A surface rich in proline poses a particular chemical problem. Proline has no backbone NH to donate to a hydrogen bond, and its side chain is a small, stiff ring of hydrocarbon. When such rings lie among glutamates, lysines and arginines, a binder has to cover nonpolar patches while accommodating the charges next to them. The site considered here is of this kind. It belongs to an archaeal DUF2249 domain-containing protein, and the sequence shown may be just one domain of it.

Target sequence: MERLDVRGLPHPERPPLVMKKLQEHGELELIVEVEPKPLMAMLKEKGYVCESKFDGEKWIVRIRRA

The binder is an antibody Fv, made of a heavy and a light variable domain.

Starting design: VH: QVQLQESGPGLVKPSETLSLTCTVSGGSVSNSKYGWGWIRQPPGKGLEWIGSIYAYGLTVYNPSLKSRVTISVDTSKNQFSLKMNSMTAADTAVYYCARLSAVIVNPLTDSFSYYIAYWGQGTLVTVSS VL: QSALTQPPSVSGAPGQRVAISCTGSSAYIGEDYAVHWYQQLPRTAPKLLIYGNSKRASGVPDRFSGSQSGTSASLVITGLQPEDEADYFCQSENSSTMINVFGTGTKVTVL

Folding the sequences together gives this model.
């Protein structure tokens, strides 16, 4: 699964980059500082399934086509 | 300083397609920080957002218009464009192009909001037989 | 209510304070949503006044201020000047859908 760590990237630049990676790879493991609820809601509307978990240090969001 | 200029026909016949172009100067249409939007205003009425395009071709459209709207970017000309199919008299309006900037709203929920930092001067499009 | 509602008009004498409300549902105004404000002088393009609820755009005088509480936002003009006579629009963007909406607009008249 393609992995993308966006910690430190400005928040408005994250959705376009995530969508690009999903178009290229079909699935993605996203690493972020804060659970990205707005982005996950947008992805679900676009037909993706998102699963997020906190590992004690960071949020990991696994995204795949439904 | 970025400047935006709309260009295209001022008159469109009913059922035909509107095609407008916004030329960007003083900045790059490819800059991933910004969105590029279209807004319209019927004479004497309020503002209506049509849609926006972001980096990598991400588009978002007004749900009431999305079935007939396409926004695209031409990086070689530093332009972005609006196509709107099936024009009617109700589509007569001043059309504005815009550059959108983002602000963080709530860092605890990773929420942000785009606002329109720069507007074009607007171009009147009349739909008439 | 899915739209942003503004009073159709407000008025004041020079030097007075006027306030413009922008009221919506929690889908557009709240902790995760910001309200932005635009001034439109007659026969001109709109211009940014306030973004992020309360931040003034470059060159905007201190007499313009914005605030947000609950499902309502407010633009306040103190020390009203004749050149403040214009239409004012609020705008919000749903951060989850990135769908934008403008308020119904308010005409400010300087008496």
């Amino acid at each position: 699964m393609e992995r993308l760590d966006v910690r430190g990237l400005p928040h408005p630049e994250r959705p376009p980059l995530v969508m690009k990676k999903l178009q290229e790879h079909g699935e993605l493991e996203l690493i972020v500082e804060v659970e990205p609820k707005p982005l996950m809601a947008m992805l679900k509307e676009k037909g993706y399934v998102c699963e997020s978990k906190f590992d004690g240090e960071k949020w990991i969001v696994r995204i795949r086509r439904a | 300083q970025v400047q935006l200029q709309e260009s295209g026909p001022g008159l469109v016949k009913p059922s035909e397609t509107l095609s407008l172009t916004c030329t960007v100067s003083g900045g790059s249409v490819s800059n991933s920080k910004y969105g590029w939007g279209w807004i319209r205003q019927p004479p004497g009425k309020g503002l209506e957002w049509i849609g926006s395009i972001y980096a990598y071709g991400l588009t978002v459209y007004n749900p009431s218009l999305k079935s007939r709207v396409t926004i695209s970017v031409d990086t070689s000309k530093n332009q972005f464009s609006l196509k709107m199919n099936s024009m009617t008299a109700a589509d007569t309006a001043v059309y504005y192009c815009a550059r959108l900037s983002a602000v963080i709203v709530n860092p605890l929920t990773d929420s942000f909001s785009y606002y329109i930092a720069y507007w074009g001067q607007g171009t009147l499009v009349t739909v008439s037989s | 209510q899915s739209a942003l509602t503004q009073p159709p008009s407000v008025s004041g004498a020079p030097g007075q304070r006027v306030a413009i409300s922008c009221t919506g549902s929690s889908a557009y105004i709240g902790e995760d949503y910001a309200v932005h404000w635009y001034q439109q002088l007659p026969r001109t393009a709109p211009k940014l006044l306030i973004y992020g609820n309360s931040k003034r755009a470059s060159g905007v005088p201190d007499r313009f201020s914005g605030s947000q509480s609950g499902t309502s936002a407010s633009l306040v003009i103190t020390g009203l000047q004749p050149e403040d006579e214009a239409d004012y629009f609020c705008q919000s963007e749903n951060s989850s859908t990135m769908i934008n909406v403008f308020g119904t607009g308010t005409k400010v008249t300087v008496l």

Binder residues carry the prefix H: or L: for the heavy or light chain, and residues with no prefix belong to the target. Numbering is sequential along each chain and follows no antibody scheme. All structures and effects on binding here are computed, from a model's judgment of the interface, and none is measured.

The site includes a helical stretch from His11 to Lys20 and a second segment from Val32 to Met42. At the start, H:Ser32 of CDR-H1 hydrogen bonds to Glu13, CDR-H2 lies against Pro16, Leu17 and Lys20, and CDR-H3 meets His11, Pro12 and Pro15. Each step mutates the best design so far, called the template, and is compared with it.

The first step changes H:Tyr56 to Val, and predicted affinity falls sharply. In the template, this CDR-H2 tyrosine lies across Pro16, Leu17 and Lys20. With valine, the model cannot place the antibody with confidence, so there are no new contacts to read. A reasonable inference is that a short, branched side chain cannot cover the length of helix that the ring spans. The tyrosine stays.

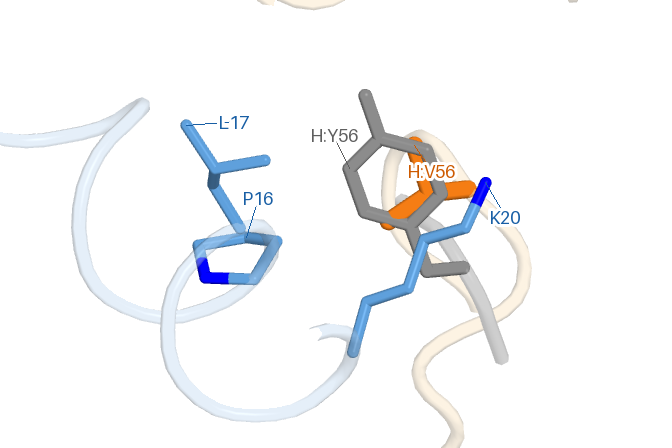
H:Tyr56 to Val beside target Pro16, Leu17 and Lys20, with the old side chain gray, the new one orange and the target's residues blue. These views use one predicted model apiece and draw its polar contacts as dashes; only those that persist from model to model count as bonds in the text.

Changing H:Ala102 to Arg, in CDR-H3, is predicted to be very harmful. The alanine rests its methyl group on Pro12, while the arginine variant yields no dependable bound structure. A long, charged side chain probably has trouble fitting where a methyl sits so close to the target. The mutation is dropped.

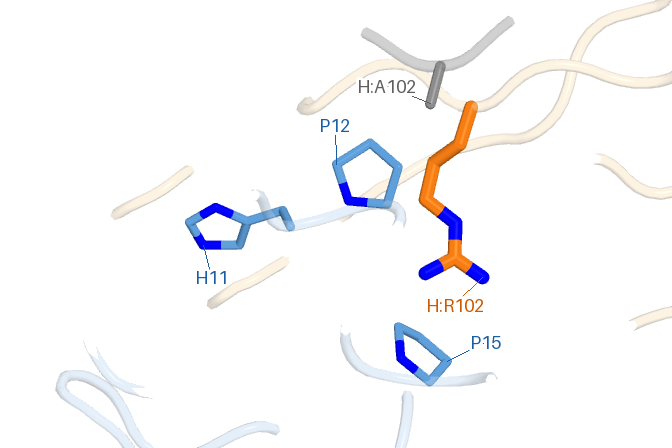
H:Ala102 to Arg, with target His11, Pro12 and Pro15.

When H:Tyr114 is changed to Phe, predicted affinity rises. This CDR-H3 tyrosine hydrogen bonds to the backbone of Pro12. Phenylalanine lacks the hydroxyl and instead packs against that proline. Nearby, H:Asp110 trades its packing on His11 for packing on Val34. A hydrogen bond at an interface has to repay the cost of stripping water from both partners, and here a simple nonpolar contact seems to be the better bargain. H:Phe114 enters the template.

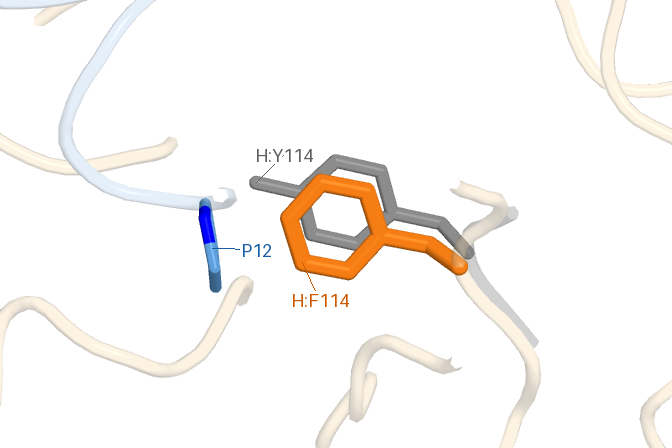
H:Tyr114 to Phe, next to target Pro12.

Next, H:Lys33 to Trp in CDR-H1 ranks much worse. The lysine lies against Pro10, and so does the tryptophan, so the contacts do not explain the drop. The indole may be too bulky, or the positive charge may be useful near Glu13. The template keeps its lysine.

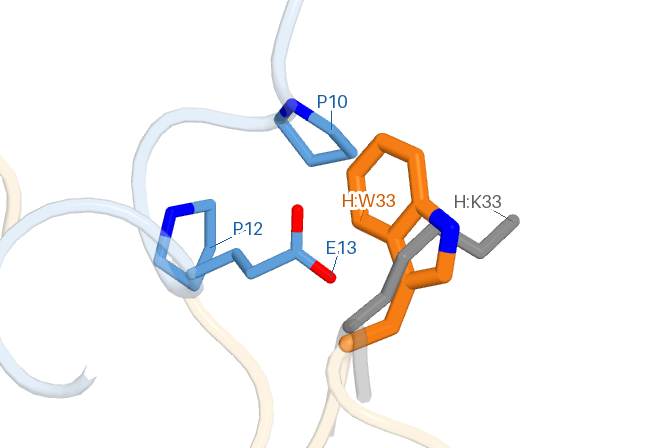
H:Lys33 to Trp, with target Pro10, Pro12 and Glu13.

Mutating H:Ala55 to Trp brings a large decrease in predicted affinity. In the starting design this CDR-H2 alanine touches Pro16, and with tryptophan the model finds no convincing way to dock the antibody. Aromatic rings often pair well with proline, but they need room, which this position probably lacks. The alanine is retained.

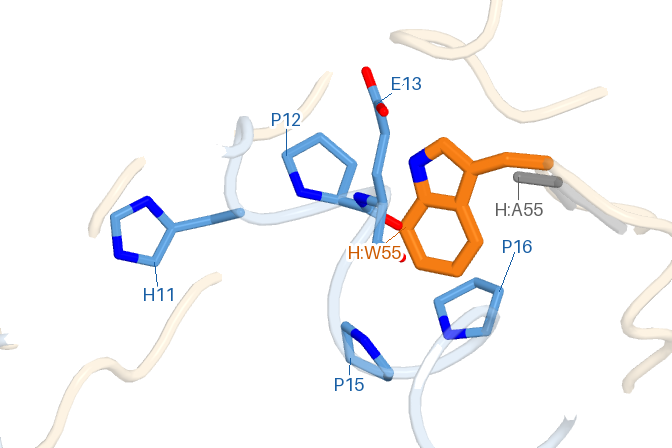
H:Ala55 to Trp, with the variant laid onto the earlier design's pose, near target His11, Pro12, Glu13, Pro15 and Pro16.

With H:Asp110 changed to Leu, the design ranks far below the template. This CDR-H3 aspartate hydrogen bonds to His11, forms a salt bridge with Arg14, and packs against Val34 and Pro36. Leucine is roughly similar in shape and touches His11, Val34 and Pro36, but it can make neither polar interaction. This spot appears to need a polar partner, so the aspartate stays.

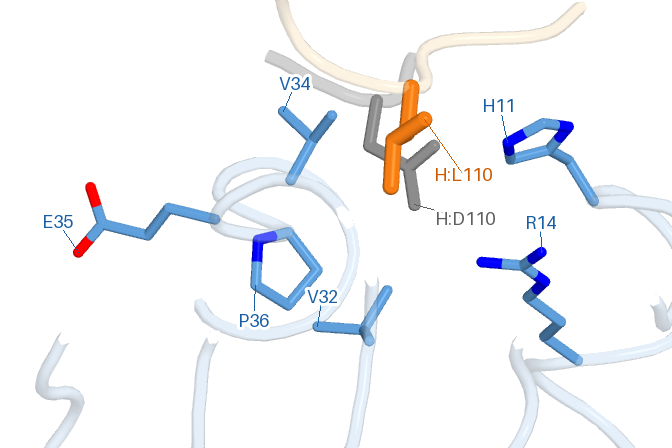
H:Asp110 to Leu, among target His11, Arg14, Val34 and Pro36.

The following step combines H:Leu58 to Phe with H:Thr109 to Asp, and predicted affinity increases greatly. In CDR-H2, the leucine touches Pro16, whereas phenylalanine reaches Met19 as well. Its neighbor H:Tyr56 now packs on Glu13 and hydrogen bonds to it. In CDR-H3, aspartate does what threonine did, lying against Lys37 and forming a backbone-to-backbone hydrogen bond with it. The visible gains are in CDR-H2, but this step alone cannot divide the credit. Both mutations are carried forward.

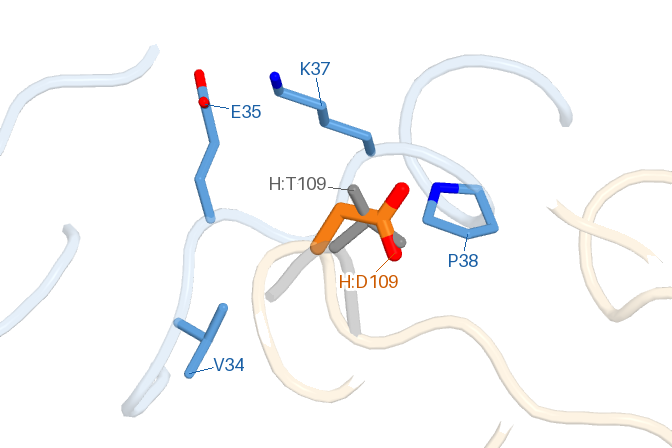
H:Thr109 to Asp, with target Val34, Glu35, Lys37 and Pro38.

Reverting H:Asp109 to Thr is predicted to be harmless, with essentially no change in rank. The packing and hydrogen bond with Lys37 persist, as one would expect of a bond between main chains. Since this variant still has H:Phe58, it points to that ring as the source of the previous gain. The salt bridge from H:Asp110 to Arg14 also disappears here at no evident cost, which cautions against leaning on that bridge to explain other results. The template keeps H:Asp109.

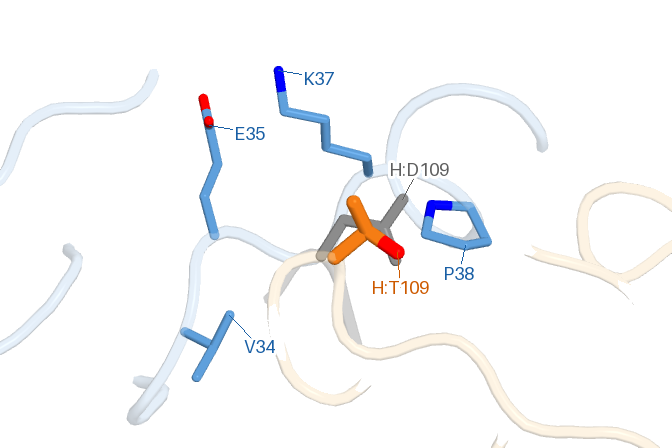
H:Asp109 to Thr, with target Val34, Glu35, Lys37 and Pro38.

In the light chain, L:Ala34 to Val lowers predicted affinity. Neither side chain makes lasting contact with the target from this CDR-L1 position, yet H:Tyr56 loses its hydrogen bond and packing with Glu13. The effect is presumably indirect, perhaps a shift in how the loops sit together, though the contacts do not show the route. The mutation is set aside.

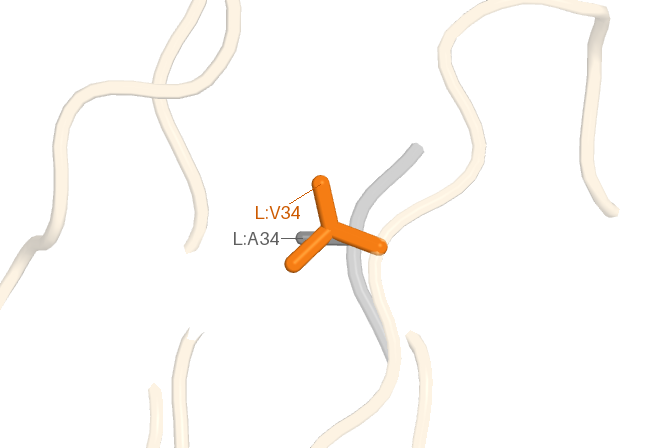
L:Ala34 to Val, with no target residue close enough to be drawn.

Replacing H:Phe112 with Arg is predicted to be harmful. The CDR-H3 phenylalanine covers His11, Pro12 and Pro15, and arginine retains only Pro15. The H:Asp110 salt bridge to Arg14 is lost too. The likelier cause is that a flexible, charged chain cannot reproduce the fit of a flat ring against these cyclic side chains. H:Phe112 remains.

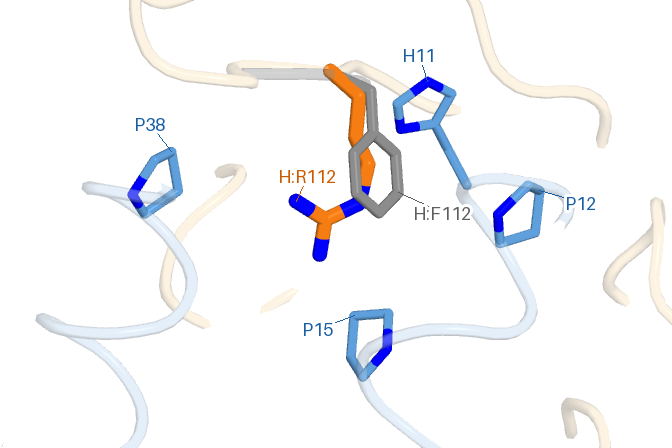
H:Phe112 to Arg, with target His11, Pro12, Pro15 and Pro38.

For H:Phe58 to Ile, predicted affinity falls steeply. Isoleucine still touches Pro16 and Met19, but the surroundings change. H:Tyr56 lets go of Glu13 and H:Lys33 leaves Pro10, while H:Tyr54 gains contact with Pro16 and L:Ser96 with Ala41. This suggests that the antibody settles differently without the ring. Since leucine is also inferior here, shape seems to matter beyond hydrophobicity. The phenylalanine stays.

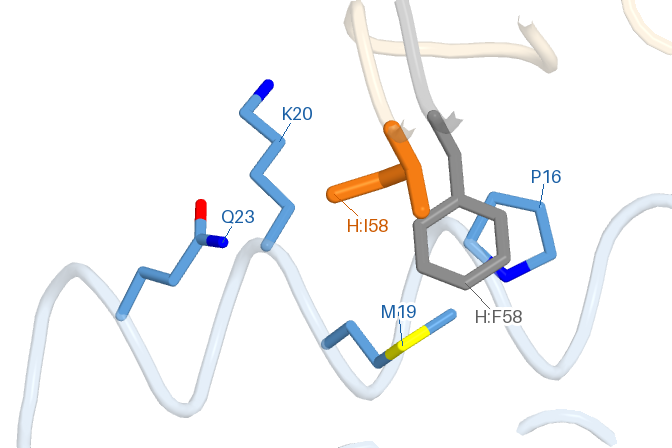
H:Phe58 to Ile, with target Pro16, Met19, Lys20 and Gln23.

The mutation H:Ala102 to Leu ranks worse than the template. Leucine keeps the contact with Pro12 and adds His11, but H:Phe112 loses His11, and H:Asp110 loses both Pro36 and its salt bridge to Arg14. The larger side chain seems to gain its contact by displacing its neighbors. Together with the arginine result, this suggests that space at this position is tight, and alanine is kept.

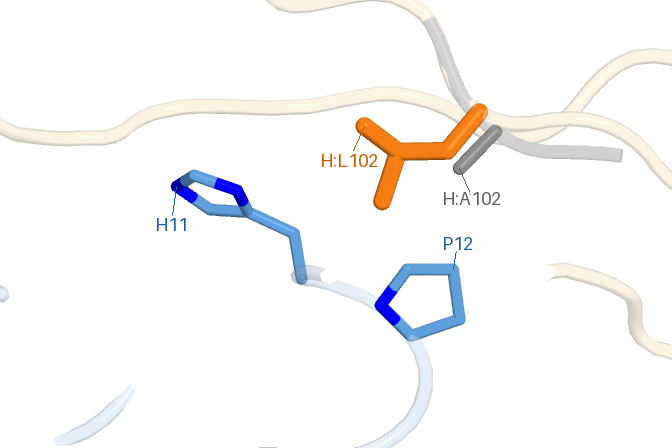
H:Ala102 to Leu, beside target His11 and Pro12.

Making H:Phe112 to Tyr and H:Phe114 to Trp together decreases predicted affinity. The tyrosine holds His11 and Pro12 but loses Pro15, and the tryptophan stays on Pro12. Elsewhere, H:Tyr54 picks up Pro16 and H:Phe58 picks up Lys46. Lost are the packing of H:Ser32 on Glu13, that of H:Lys33 on Pro10, and the H:Tyr56 hydrogen bond to Glu13. The larger side chains may nudge the whole interface, but neither can be blamed individually. Both phenylalanines are retained.

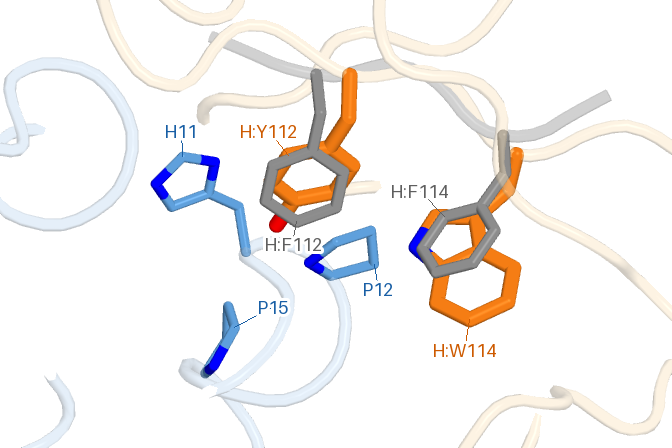
H:Phe112 to Tyr and H:Phe114 to Trp, with target His11, Pro12 and Pro15.

In CDR-L3, L:Ser95 to Trp is predicted to be harmful. The serine only grazes Pro38 and Met42, whereas tryptophan packs against Lys37 and Pro38, and L:Ser96 gains Ala41. These contacts do not account for the result, and they show that touching more of the target need not improve a design. The serine stays.

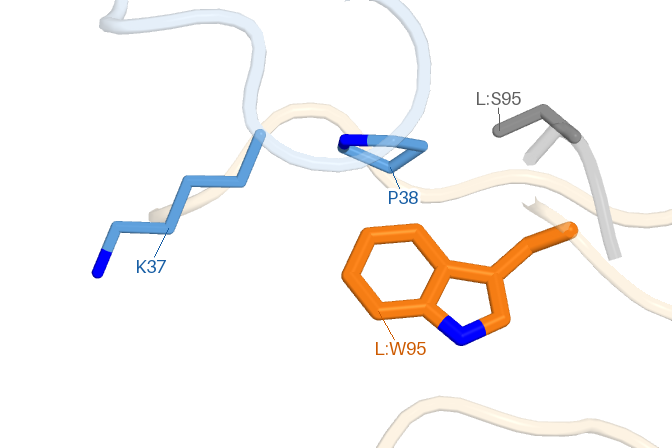
L:Ser95 to Trp, beside target Lys37 and Pro38.

Changing H:Phe58 to Ser ranks much worse. Serine still touches Pro16 but no longer reaches Met19, and a small polar group probably leaves much of this nonpolar patch uncovered. Leucine, isoleucine and serine all fall well short of phenylalanine, consistent with a preference for a broad aromatic face. The template is unchanged.

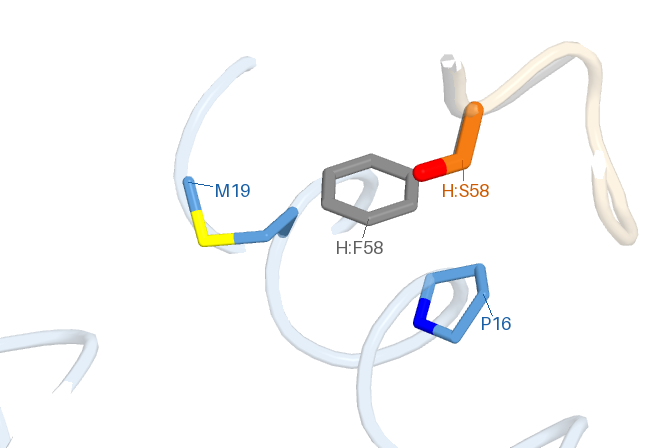
H:Phe58 to Ser, with target Pro16 and Met19.

With H:Lys33 mutated to Val, predicted affinity falls. Valine keeps the contact with Pro10 and adds one with Glu13, while H:Tyr56 loses its hydrogen bond and packing with that glutamate. Both a small and a large uncharged replacement thus do worse than lysine, so bulk alone is an unlikely explanation. Its charge or flexibility may suit the neighborhood of Glu13, although no salt bridge is seen. Lysine is kept.

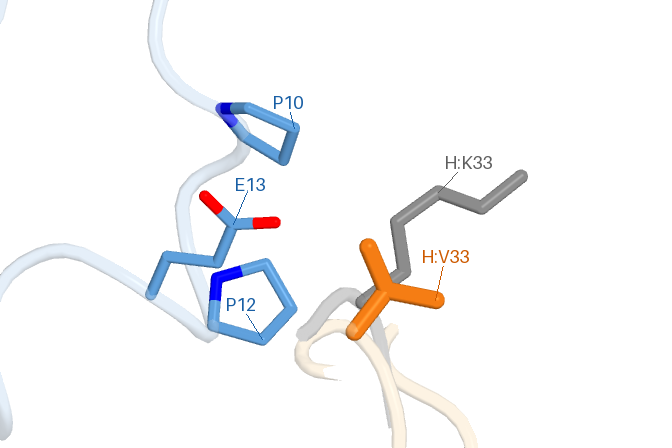
H:Lys33 to Val, with target Pro10, Pro12 and Glu13.

Trimming H:Tyr56 to Ala is predicted to be strongly harmful. The tyrosine hydrogen bonds to Glu13 and packs along Glu13, Pro16, Leu17 and Lys20. Alanine touches only Lys20, and H:Lys33 also comes away from Pro10. As with valine, a short side chain apparently cannot stand in for a ring that spans the helix and carries a hydroxyl. The tyrosine remains.

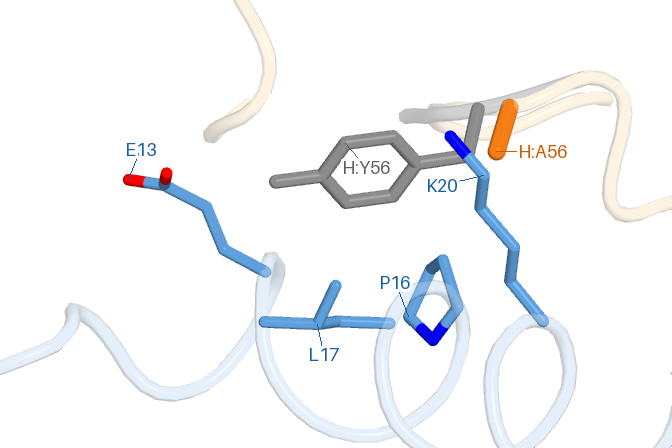
H:Tyr56 to Ala, with target Glu13, Pro16, Leu17 and Lys20.

Changing L:Glu93 to Ser, in CDR-L3, increases predicted affinity. Neither residue is in steady contact with the target, so the contacts offer no explanation. Removing a negative charge might alter the local electrostatics or the way the loops pack, but that is conjecture. L:Ser93 joins the template.

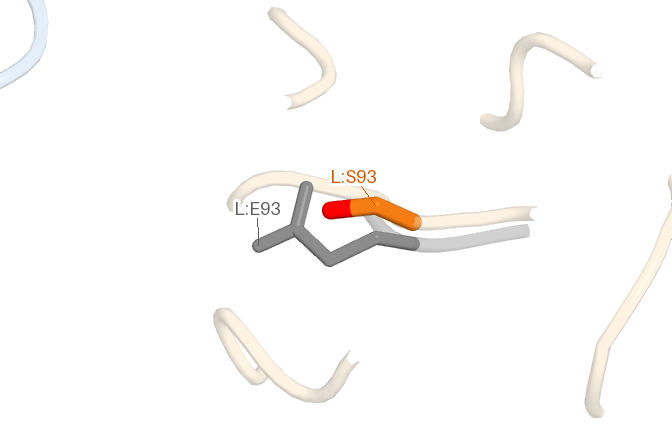
L:Glu93 to Ser, with no target residue near enough to be drawn.

This template is the best design of the series. It carries H:Leu58 to Phe, H:Thr109 to Asp, H:Tyr114 to Phe and L:Glu93 to Ser, ranks far better than the start, and has a confidently predicted interface.

Final design: VH: QVQLQESGPGLVKPSETLSLTCTVSGGSVSNSKYGWGWIRQPPGKGLEWIGSIYAYGFTVYNPSLKSRVTISVDTSKNQFSLKMNSMTAADTAVYYCARLSAVIVNPLDDSFSFYIAYWGQGTLVTVSS VL: QSALTQPPSVSGAPGQRVAISCTGSSAYIGEDYAVHWYQQLPRTAPKLLIYGNSKRASGVPDRFSGSQSGTSASLVITGLQPEDEADYFCQSSNSSTMINVFGTGTKVTVL

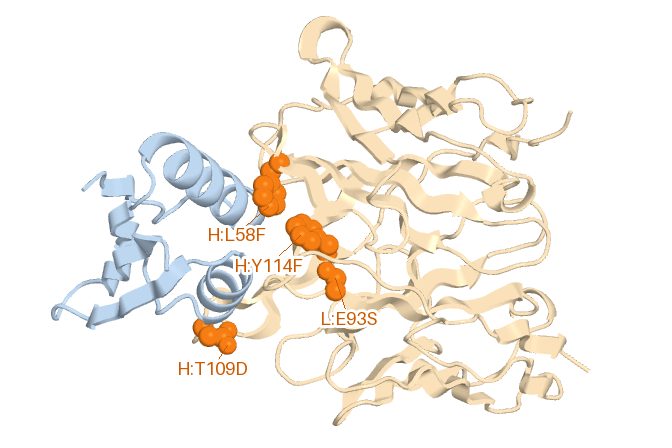
The whole final complex, with the target pale blue, the binder pale orange and the side chains that differ from the start as orange spheres.

Above all, the predictions favor aromatic rings laid along the target's proline-rich helix. H:Tyr56 covers Pro16, Leu17 and Lys20 and hydrogen bonds to Glu13, a bond missing from several lower-ranked variants. Phenylalanine is preferred at H:58 over Pro16 and Met19, at H:112 over His11, Pro12 and Pro15, and at H:114 against Pro12. Beside these rings, H:55 and H:102 do best as alanine.

The predictions also favor polar side chains at particular places: aspartate at H:110, facing His11 and Arg14, and lysine at H:33, by Pro10. H:109 bonds to Lys37 through its backbone and accepts either threonine or aspartate. The light chain contributes L:Ser96 on Pro38 and L:Met98 on Pro15 and Met42, neither tested by mutation, and away from the target it does better with alanine at L:34 and serine at L:93. The changes to avoid, on this computed evidence, are giving up the aromatic rings, enlarging the alanines or L:Ser95, and replacing H:Asp110 or H:Lys33 with nonpolar residues.